# Reading an antibody interface, one side chain at a time

A tryptophan, set on a strand beside a methionine, is the most distinctive residue of a site otherwise rich in glutamine. The target is a GST N-terminal domain-containing protein from Pseudomonadota, and our binder is an antibody Fv. Every structure here is a computed model, and every verdict on binding is a prediction, not a measurement.

Target sequence: MKWFFKTFFKTLRIVMTPFMLLWEMVTTPKGVVRQPQAQRLVDQQCQNLALYQFKTCPFCIKVRRELSRLSLDIALLDAQKQPQNREALLQGGGRIKVPCLKITDEQGNIQWMYESSDIIQYLHGRFA

Starting design: VH: QVQLVQSGAEVKKPGASVKVSCKGSGYNFKYQYVHWVRQAPGQRLEWIGEIFPLFRSTKYNQKFKGRVTLTVDISASTAYMELSSLRSEDTAVYYCARDRGLGYMDIWGQGTLVTVSS VL: DVVMTQSPLSLPVTPGEPASISCRSSQSLLDSYGVNYLNWYLQKPGQSPQLLIYGAKLRASGVPDRFSGSGSGTDFTLKISRVEAEDVGVYYCMQSRRTPYTFGQGTKVEIK

Co-folded model of the target and the binder:
């Protein structure tokens, strides 16, 4: 009985994953268009940012939609299926919670921002 | 409306300290750099330093040799510049300016005249 | 420190005519992403500086299209296609590639 429910929900997740990803792809907003020189400035600044995330987490989806809206090329680090990313998030940020934005300054100091609303306000303030 | 409002003019004697405030409104103060720039009479603009409120991380122009301290009060959306051991050549208008982290100062305060005289 | 040198330092103009200001830096302001960290500011009489151009070529919000920037690396130019009376003031170039950030001497534009 316990094995049947585990297998059923695992199978359901596998079957539903392509539809969830397709839905995200179809509903992702078109990003702002900047002059090429302005986009290069934004892209240079994005090199110091990385988002630890789960692909199907609703709060992570909110942040990824804001990245798309702002045309930001920020590294997306899978903390669900990639043990190295999950370990880095735990060791650096202190807990395995997503979304988390890793912010590195030019001196190498690192800050870990965990709340999706704070992350969105930060991105909007810098890049909107 | 995004704006920076600075504290009023100050007259100081040599050797004293001055602390200029800069209150930001109309934007999220925590996530944007505040720069400090001064302009002595008839002279070019001179960058003093910057602070990023979220991390309280600072950079200073070495010219000031540790005489300048930049701080913030995030709850009051206010940045402060304190300049110590004042000299007559520190007489200038002191500006704060916002930088969204893209390397340019898009919003400037109205300026604060600091006069150092005996 | 990166030295910023402007020319001319004084530029009397007739309204309706073009103006051009040069700025040279002692070091390249161009990074590996193709970004030039060169900005132009205008300080009108009695006012704070205001941003005109960033990234050498990009107009700030609300800046008229008669203002244009050009150049790369160490040599930069600000052009005003037709000078208007409200354009008088001191123009500064500024580099933001290396701390300390540094400004040019300023170019005083005035109506003759």
């Amino acid at each position: 009985m316990k094995w049947f429910f585990k297998t059923f929900f695992k199978t359901l997740r596998i079957v539903m994953t392509p539809f969830m990803l397709l839905w995200e792809m179809v509903t992702t907003p078109k990003g702002v268009v900047r002059q090429p020189q302005a986009q290069r400035l934004v892209d240079q600044q994005c090199q110091n940012l990385a988002l630890y995330q789960f692909k199907t987490c609703p709060f992570c989806i909110k942040v990824r939609r804001e990245l798309s809206r702002l045309s930001l090329d920020i590294a997306l680090l899978d903390a669900q299926k990639q043990p190295q990313n999950r370990e880095a998030l735990l060791q650096g940020g202190g807990r395995i919670k997503v979304p988390c934005l890793k912010i590195t300054d030019e001196q190498g100091n690192i800050q870990w921002m965990y709340e999706s609303s704070d992350i969105i306000q930060y991105l909007h303030g810098r890049f909107a | 409306q995004v704006q920076l409002v600075q504290s009023g003019a100050e007259v100081k004697k040599p050797g004293a300290s001055v602390k200029v405030s800069c209150k930001g409104s109309g934007y999220n103060f925590k996530y944007q750099y505040v720069h400090w720039v001064r302009q002595a009479p008839g002279q070019r603009l001179e960058w003093i330093g910057e602070i990023f409120p979220l991390f309280r991380s600072t950079k200073y122009n070495q010219k000031f040799k540790g005489r300048v301290t930049l701080t913030v009060d995030i709850s009051a959306s206010t940045a402060y510049m304190e300049l110590s051991s004042l000299r007559s050549e520190d007489t200038a208008v002191y500006y704060c300016a916002r930088d969204r982290g893209l390397g340019y100062m898009d919003i400037w305060g109205q300026g604060t005249l600091v006069t150092v005289s005996s | 420190d990166v030295v910023m040198t402007q020319s001319p330092l004084s530029l009397p103009v007739t309204p309706g005519e073009p103006a051009s200001i040069s700025c040279r830096s002692s070091q390249s302001l161009l990074d590996s992403y193709g970004v030039n960290y060169l900005n132009w500011y205008l300080q009108k009489p009695g006012q704070s500086p205001q941003l005109l151009i960033y990234g050498a070529k990009l107009r700030a919000s609300g800046v008229p299209d008669r203002f244009s920037g050009s150049g790369s690396g160490t040599d930069f130019t600000l052009k005003i296609s037709r000078v208007e009376a409200e354009d008088v003031g001191v123009y500064y170039c500024m580099q933001s590639r290396r701390t300390p950030y540094t400004f040019g001497q300023g170019t005083k534009v005035e109506i003759k």

Binder residues carry H: for the heavy chain or L: for the light, and target residues have no prefix. Numbering runs sequentially along each chain, and each mutant is compared with the current lead, initially the starting design.

## 1. L:G34Q and L:V35Q

In CDR-L1, L:G34 grazes R40, while L:V35 rests against R40 and L41. What do you predict L:G34Q and L:V35Q together do to target engagement?

They probably weaken it greatly. The model cannot place this mutant reliably, so there are no new contacts to read. Two glutamines may crowd a close fit against the helix, but we cannot blame either alone.

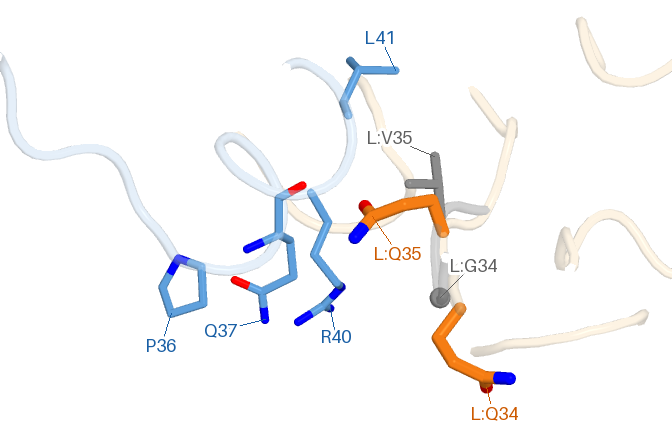
L:G34Q and L:V35Q are laid onto the starting pose near Q37, R40 and L41, with old side chains gray, new ones orange and target residues blue. Here and below, any dashes link polar atoms that lie close in one sampled model; the text goes by what most predictions agree on, which may be fewer bonds.

## 2. L:Y54M

The framework residue L:Y54 lies against L41. Is L:Y54M tolerated without loss of affinity?

No, predicted affinity falls sharply. Again no trustworthy pose emerges. A flexible methionine is plausibly a poor substitute for the broad, rigid ring that covers this leucine.

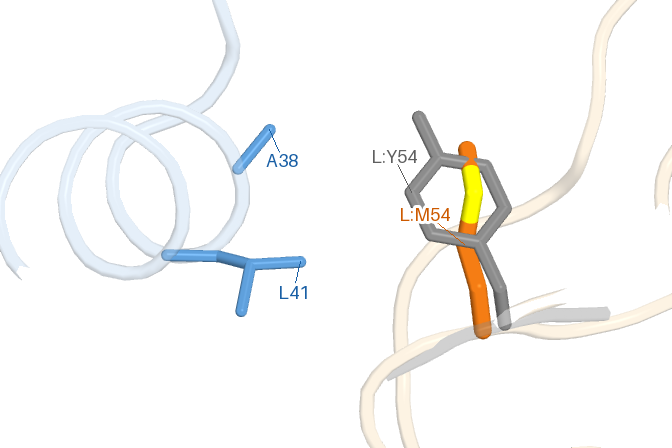
L:Y54M is shown with A38 and L41.

## 3. H:L54Y

In CDR-H2, H:L54 only just reaches I103 and M113. Does H:L54Y weaken or strengthen binding?

It greatly strengthens predicted binding, and this mutant becomes the current lead. The tyrosine packs against M113 and D118 and hydrogen-bonds to D118, so its longer reach and hydroxyl likely suit this partly polar patch. Nearby, H:F55 gains W112 and M113, H:K59 trades packing against E106 for a salt bridge with D105, and H:Y31 loses M113.

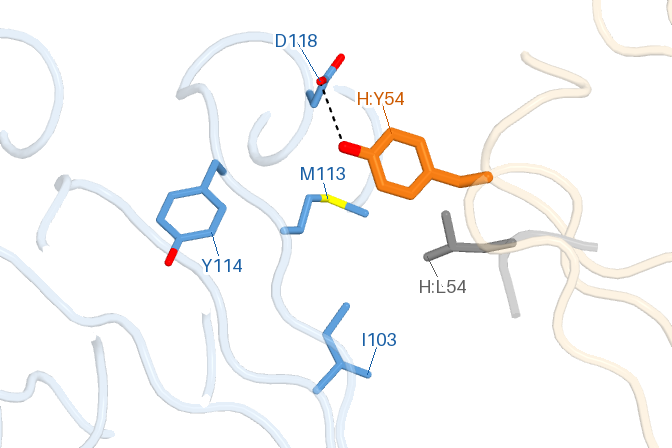
H:L54Y is shown with I103, M113, Y114 and D118.

## 4. H:Y104A

H:Y104, in CDR-H3, merely brushes L41. If the binder carried H:Y104A, would its binding get stronger?

No, it is predicted to become much weaker. Alanine makes no lasting contact with the target, but losing so faint a touch hardly explains the drop. Perhaps the ring supports the binder's own loop.

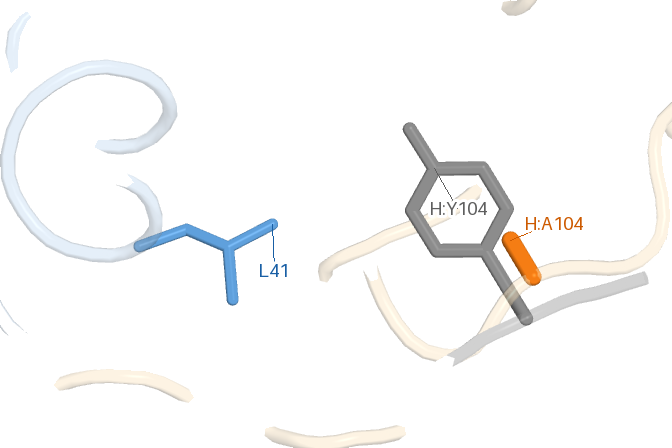
H:Y104A is shown with L41.

## 5. L:L58D

In CDR-L2, L:L58 sits against Q35, Q37 and A38. What consequence should we expect from L:L58D?

Engagement is probably far weaker. Aspartate scarcely reaches those same residues. It likely gives up nonpolar packing while bringing a charge that none of them can balance.

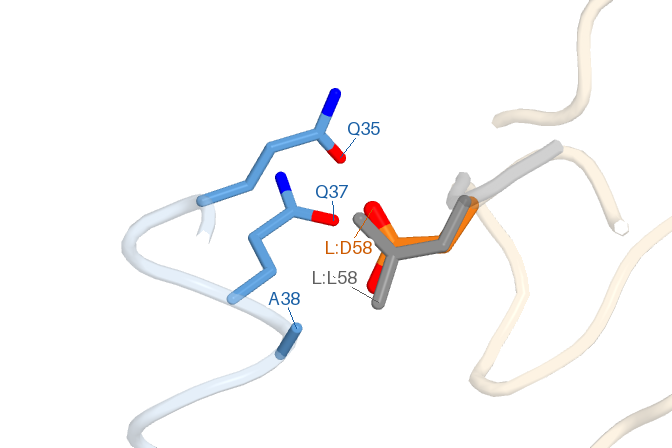
L:L58D is shown with Q35, Q37 and A38.

## 6. H:Y104F

Return to H:Y104 and its glancing contact with L41. Can the binder accept H:Y104F without losing affinity?

Yes, predicted affinity is about the same, and the current lead keeps its tyrosine. Phenylalanine holds no steady target contact, and L:L58 slips off Q35. Set beside the alanine result, this suggests that the ring matters and the hydroxyl is dispensable.

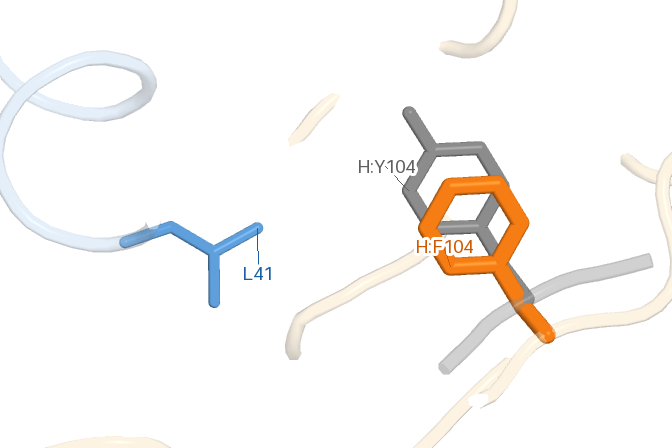
H:Y104F is shown with L41.

## 7. L:L58Y

L:L58 still meets Q35, Q37 and A38 in the current lead. Does L:L58Y make binding tighter or looser?

Predicted binding is looser, though the loss is smaller than with aspartate. Tyrosine lies against Q37 and L41 and hydrogen-bonds to the backbone of Q37, while L:Y33 gains a backbone hydrogen bond to Q44. However, L:V35 loses R40, L:K57 loses Q37, and L:Y37 loses its hydrogen bond to Q44. The larger ring seems to make its contacts at its neighbors' expense.

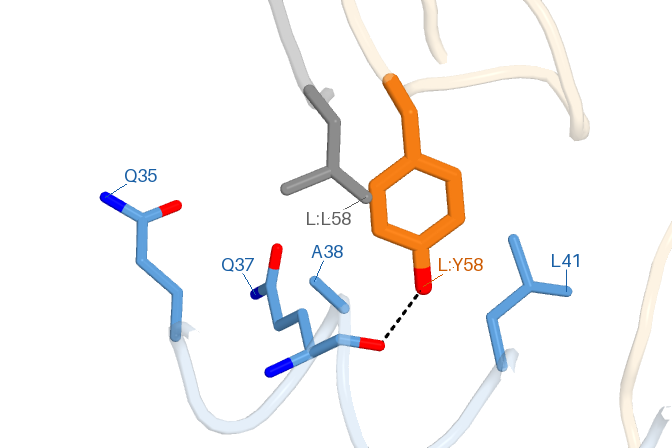
L:L58Y is shown with Q35, Q37, A38 and L41.

## 8. H:L102Q

H:L102, in CDR-H3, leans on F127. Would a binder carrying H:L102Q hold the target more strongly?

No, modeled binding stays about level, and the leucine remains. Glutamine hydrogen-bonds to Q45 and the backbone of R126, while L:L58 loses Q35. Polar bonds may roughly repay the lost nonpolar packing here.

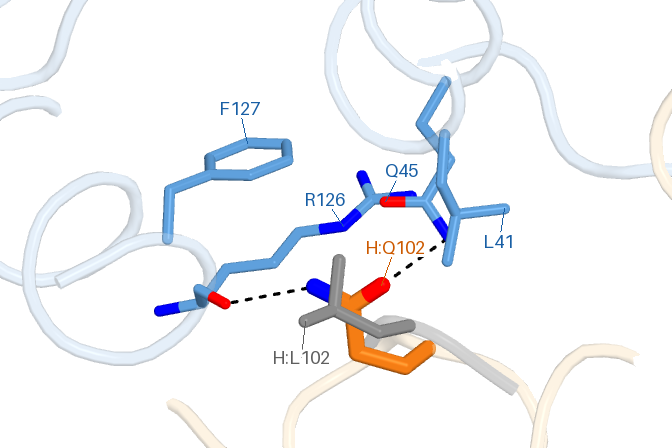
H:L102Q is shown with L41, Q45, R126 and F127.

## 9. H:F55L

H:F55, in CDR-H2, spans the strand residues I103, Q111, W112 and M113. What is your forecast for engagement after H:F55L?

It is probably much weaker. Leucine retains only Q111; elsewhere, H:K59 loses its salt bridge with D105 and L:K57 loses Q37. Being hydrophobic is apparently not enough, and this surface seems to need the breadth of a ring.

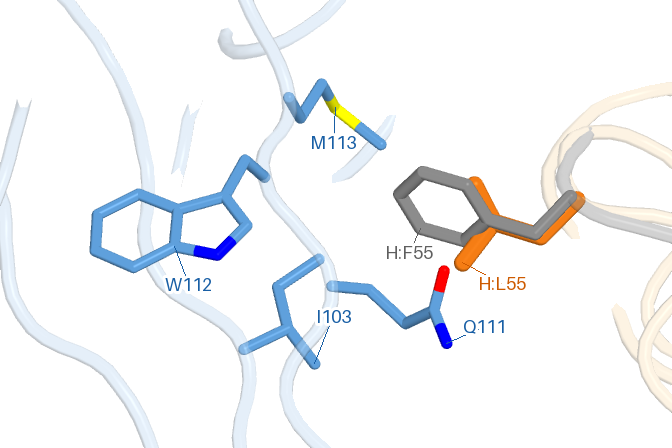
H:F55L is shown with I103, Q111, W112 and M113.

## 10. H:R100Y

From CDR-H3, H:R100 hydrogen-bonds to the backbone of G125 and A128 at the target's C-terminus. Does affinity survive H:R100Y intact?

No, the predicted loss is large. Tyrosine packs against R126 and makes a backbone hydrogen bond to it, but the original bonds vanish, as does the salt bridge from H:K59 to D105. New packing of H:Y31 against M113 and H:L102 against Q45 does not compensate. The oxygens at this helix end likely prefer a positively charged donor.

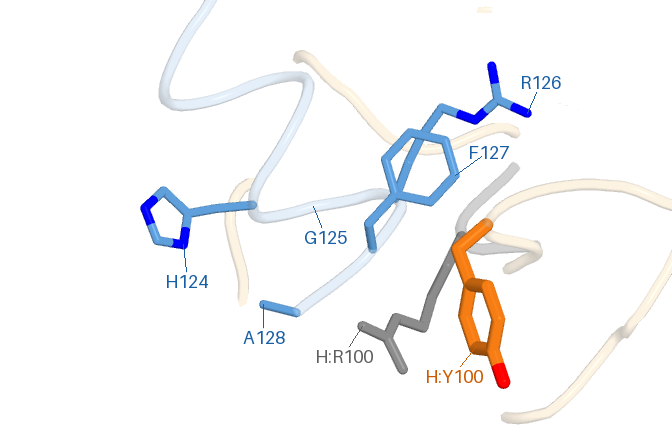
H:R100Y is shown with G125, R126, F127 and A128.

## 11. H:Y31F and L:K57V

In CDR-H1, H:Y31 lies against D118, Q121 and Y122 and hydrogen-bonds to D118. In CDR-L2, L:K57 rests on Q37. Do H:Y31F and L:K57V together weaken or strengthen binding?

They strengthen it in the model, and both pass into the current lead. Phenylalanine gives up the hydrogen bond, keeps the packing and adds M113, while valine stays on Q37. The gain could come from a better-seated ring, from removing lysine's charge, or from both; this mutant cannot separate them.

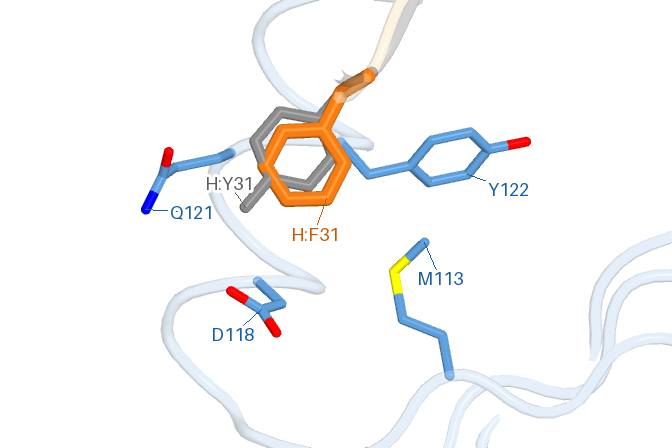
H:Y31F is shown with M113, D118, Q121 and Y122.

## 12. L:V57Y

L:V57 now sits against Q37. If we had L:V57Y instead, would binding get stronger?

No, it is expected to stay about the same, so the valine is kept. Tyrosine also rests on Q37, and its extra bulk appears to find nothing more to hold.

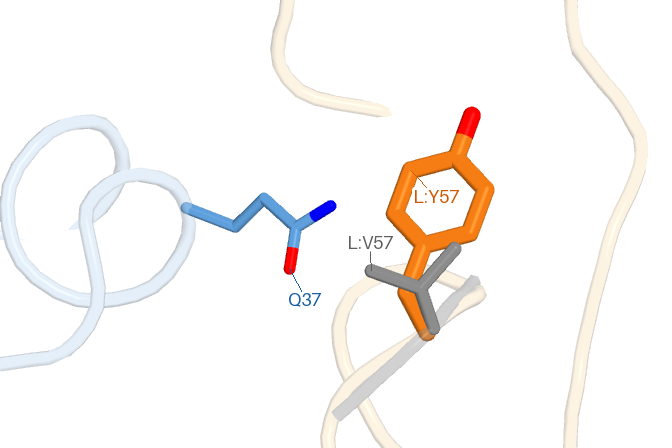
L:V57Y is shown with Q37.

## 13. L:D31A

L:D31, in CDR-L1, makes only faint contact with Q44. What do you expect L:D31A to do to engagement?

It probably strengthens it, and this mutant becomes the current lead. Alanine settles against Q44, L:S32 takes over from L:Y33 in hydrogen-bonding to Q47, and H:L102 gains L41 and Q45. Removing a charge that is costly to strip of water may let the loop sit closer to the helix.

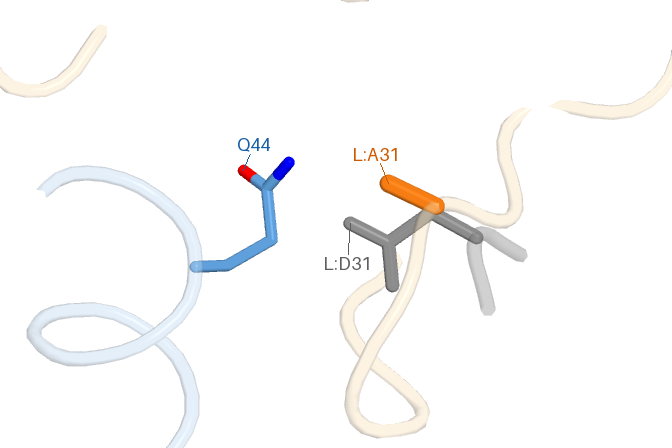
L:D31A is shown with Q44.

## 14. H:R100K

H:R100 now rests against R126 while bonding to the backbone of G125 and A128. Is H:R100K tolerated with no loss of affinity?

Yes, computed affinity is essentially unchanged, and the arginine stays. Lysine keeps only the bond to A128. Compared with tyrosine, it suggests that a positive group reaching the chain's end is what counts.

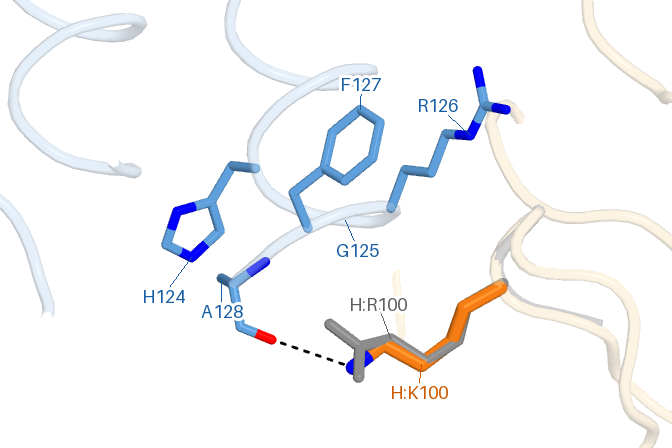
H:R100K is shown with G125, R126, F127 and A128.

## What the target asks of a binder

The best design overall is mutant 13, which carries H:Y31F, H:L54Y, L:D31A and L:K57V. Its predicted binding is far better than that of the start.

Final design: VH: QVQLVQSGAEVKKPGASVKVSCKGSGYNFKFQYVHWVRQAPGQRLEWIGEIFPYFRSTKYNQKFKGRVTLTVDISASTAYMELSSLRSEDTAVYYCARDRGLGYMDIWGQGTLVTVSS VL: DVVMTQSPLSLPVTPGEPASISCRSSQSLLASYGVNYLNWYLQKPGQSPQLLIYGAVLRASGVPDRFSGSGSGTDFTLKISRVEAEDVGVYYCMQSRRTPYTFGQGTKVEIK

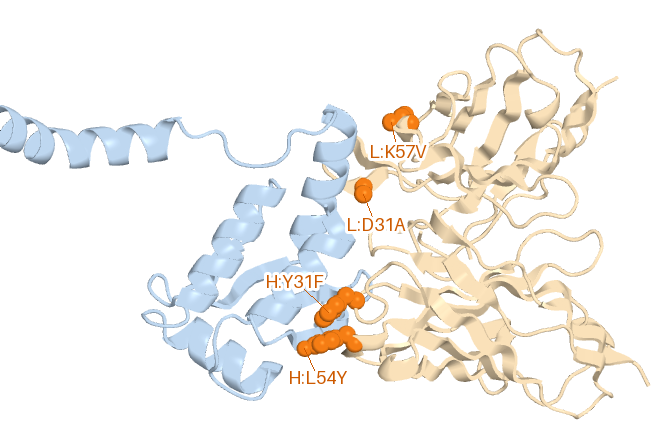
The whole final complex shows the target in pale blue, the binder in pale orange and the side chains that differ from the start as orange spheres.

On the heavy chain, the predictions favor aromatic rings around M113: phenylalanine at H:55 across the strands, and tyrosine at H:54 reaching D118. Phenylalanine at H:31 is favored too, though only tested together with valine at L:57. They also favor arginine or lysine at H:100 for the C-terminus, and a ring at H:104 despite its scant contact. H:102 accepts leucine or glutamine.

On the light chain, facing the helix from Q37 to Q47, they favor tyrosine at L:54, leucine at L:58 and a small, neutral alanine at L:31, while L:57 takes valine or tyrosine. They advise against aspartate at L:31 or L:58, tyrosine at L:58 or H:100, paired glutamines at L:34 and L:35, and giving up the rings at H:55, H:104 or L:54.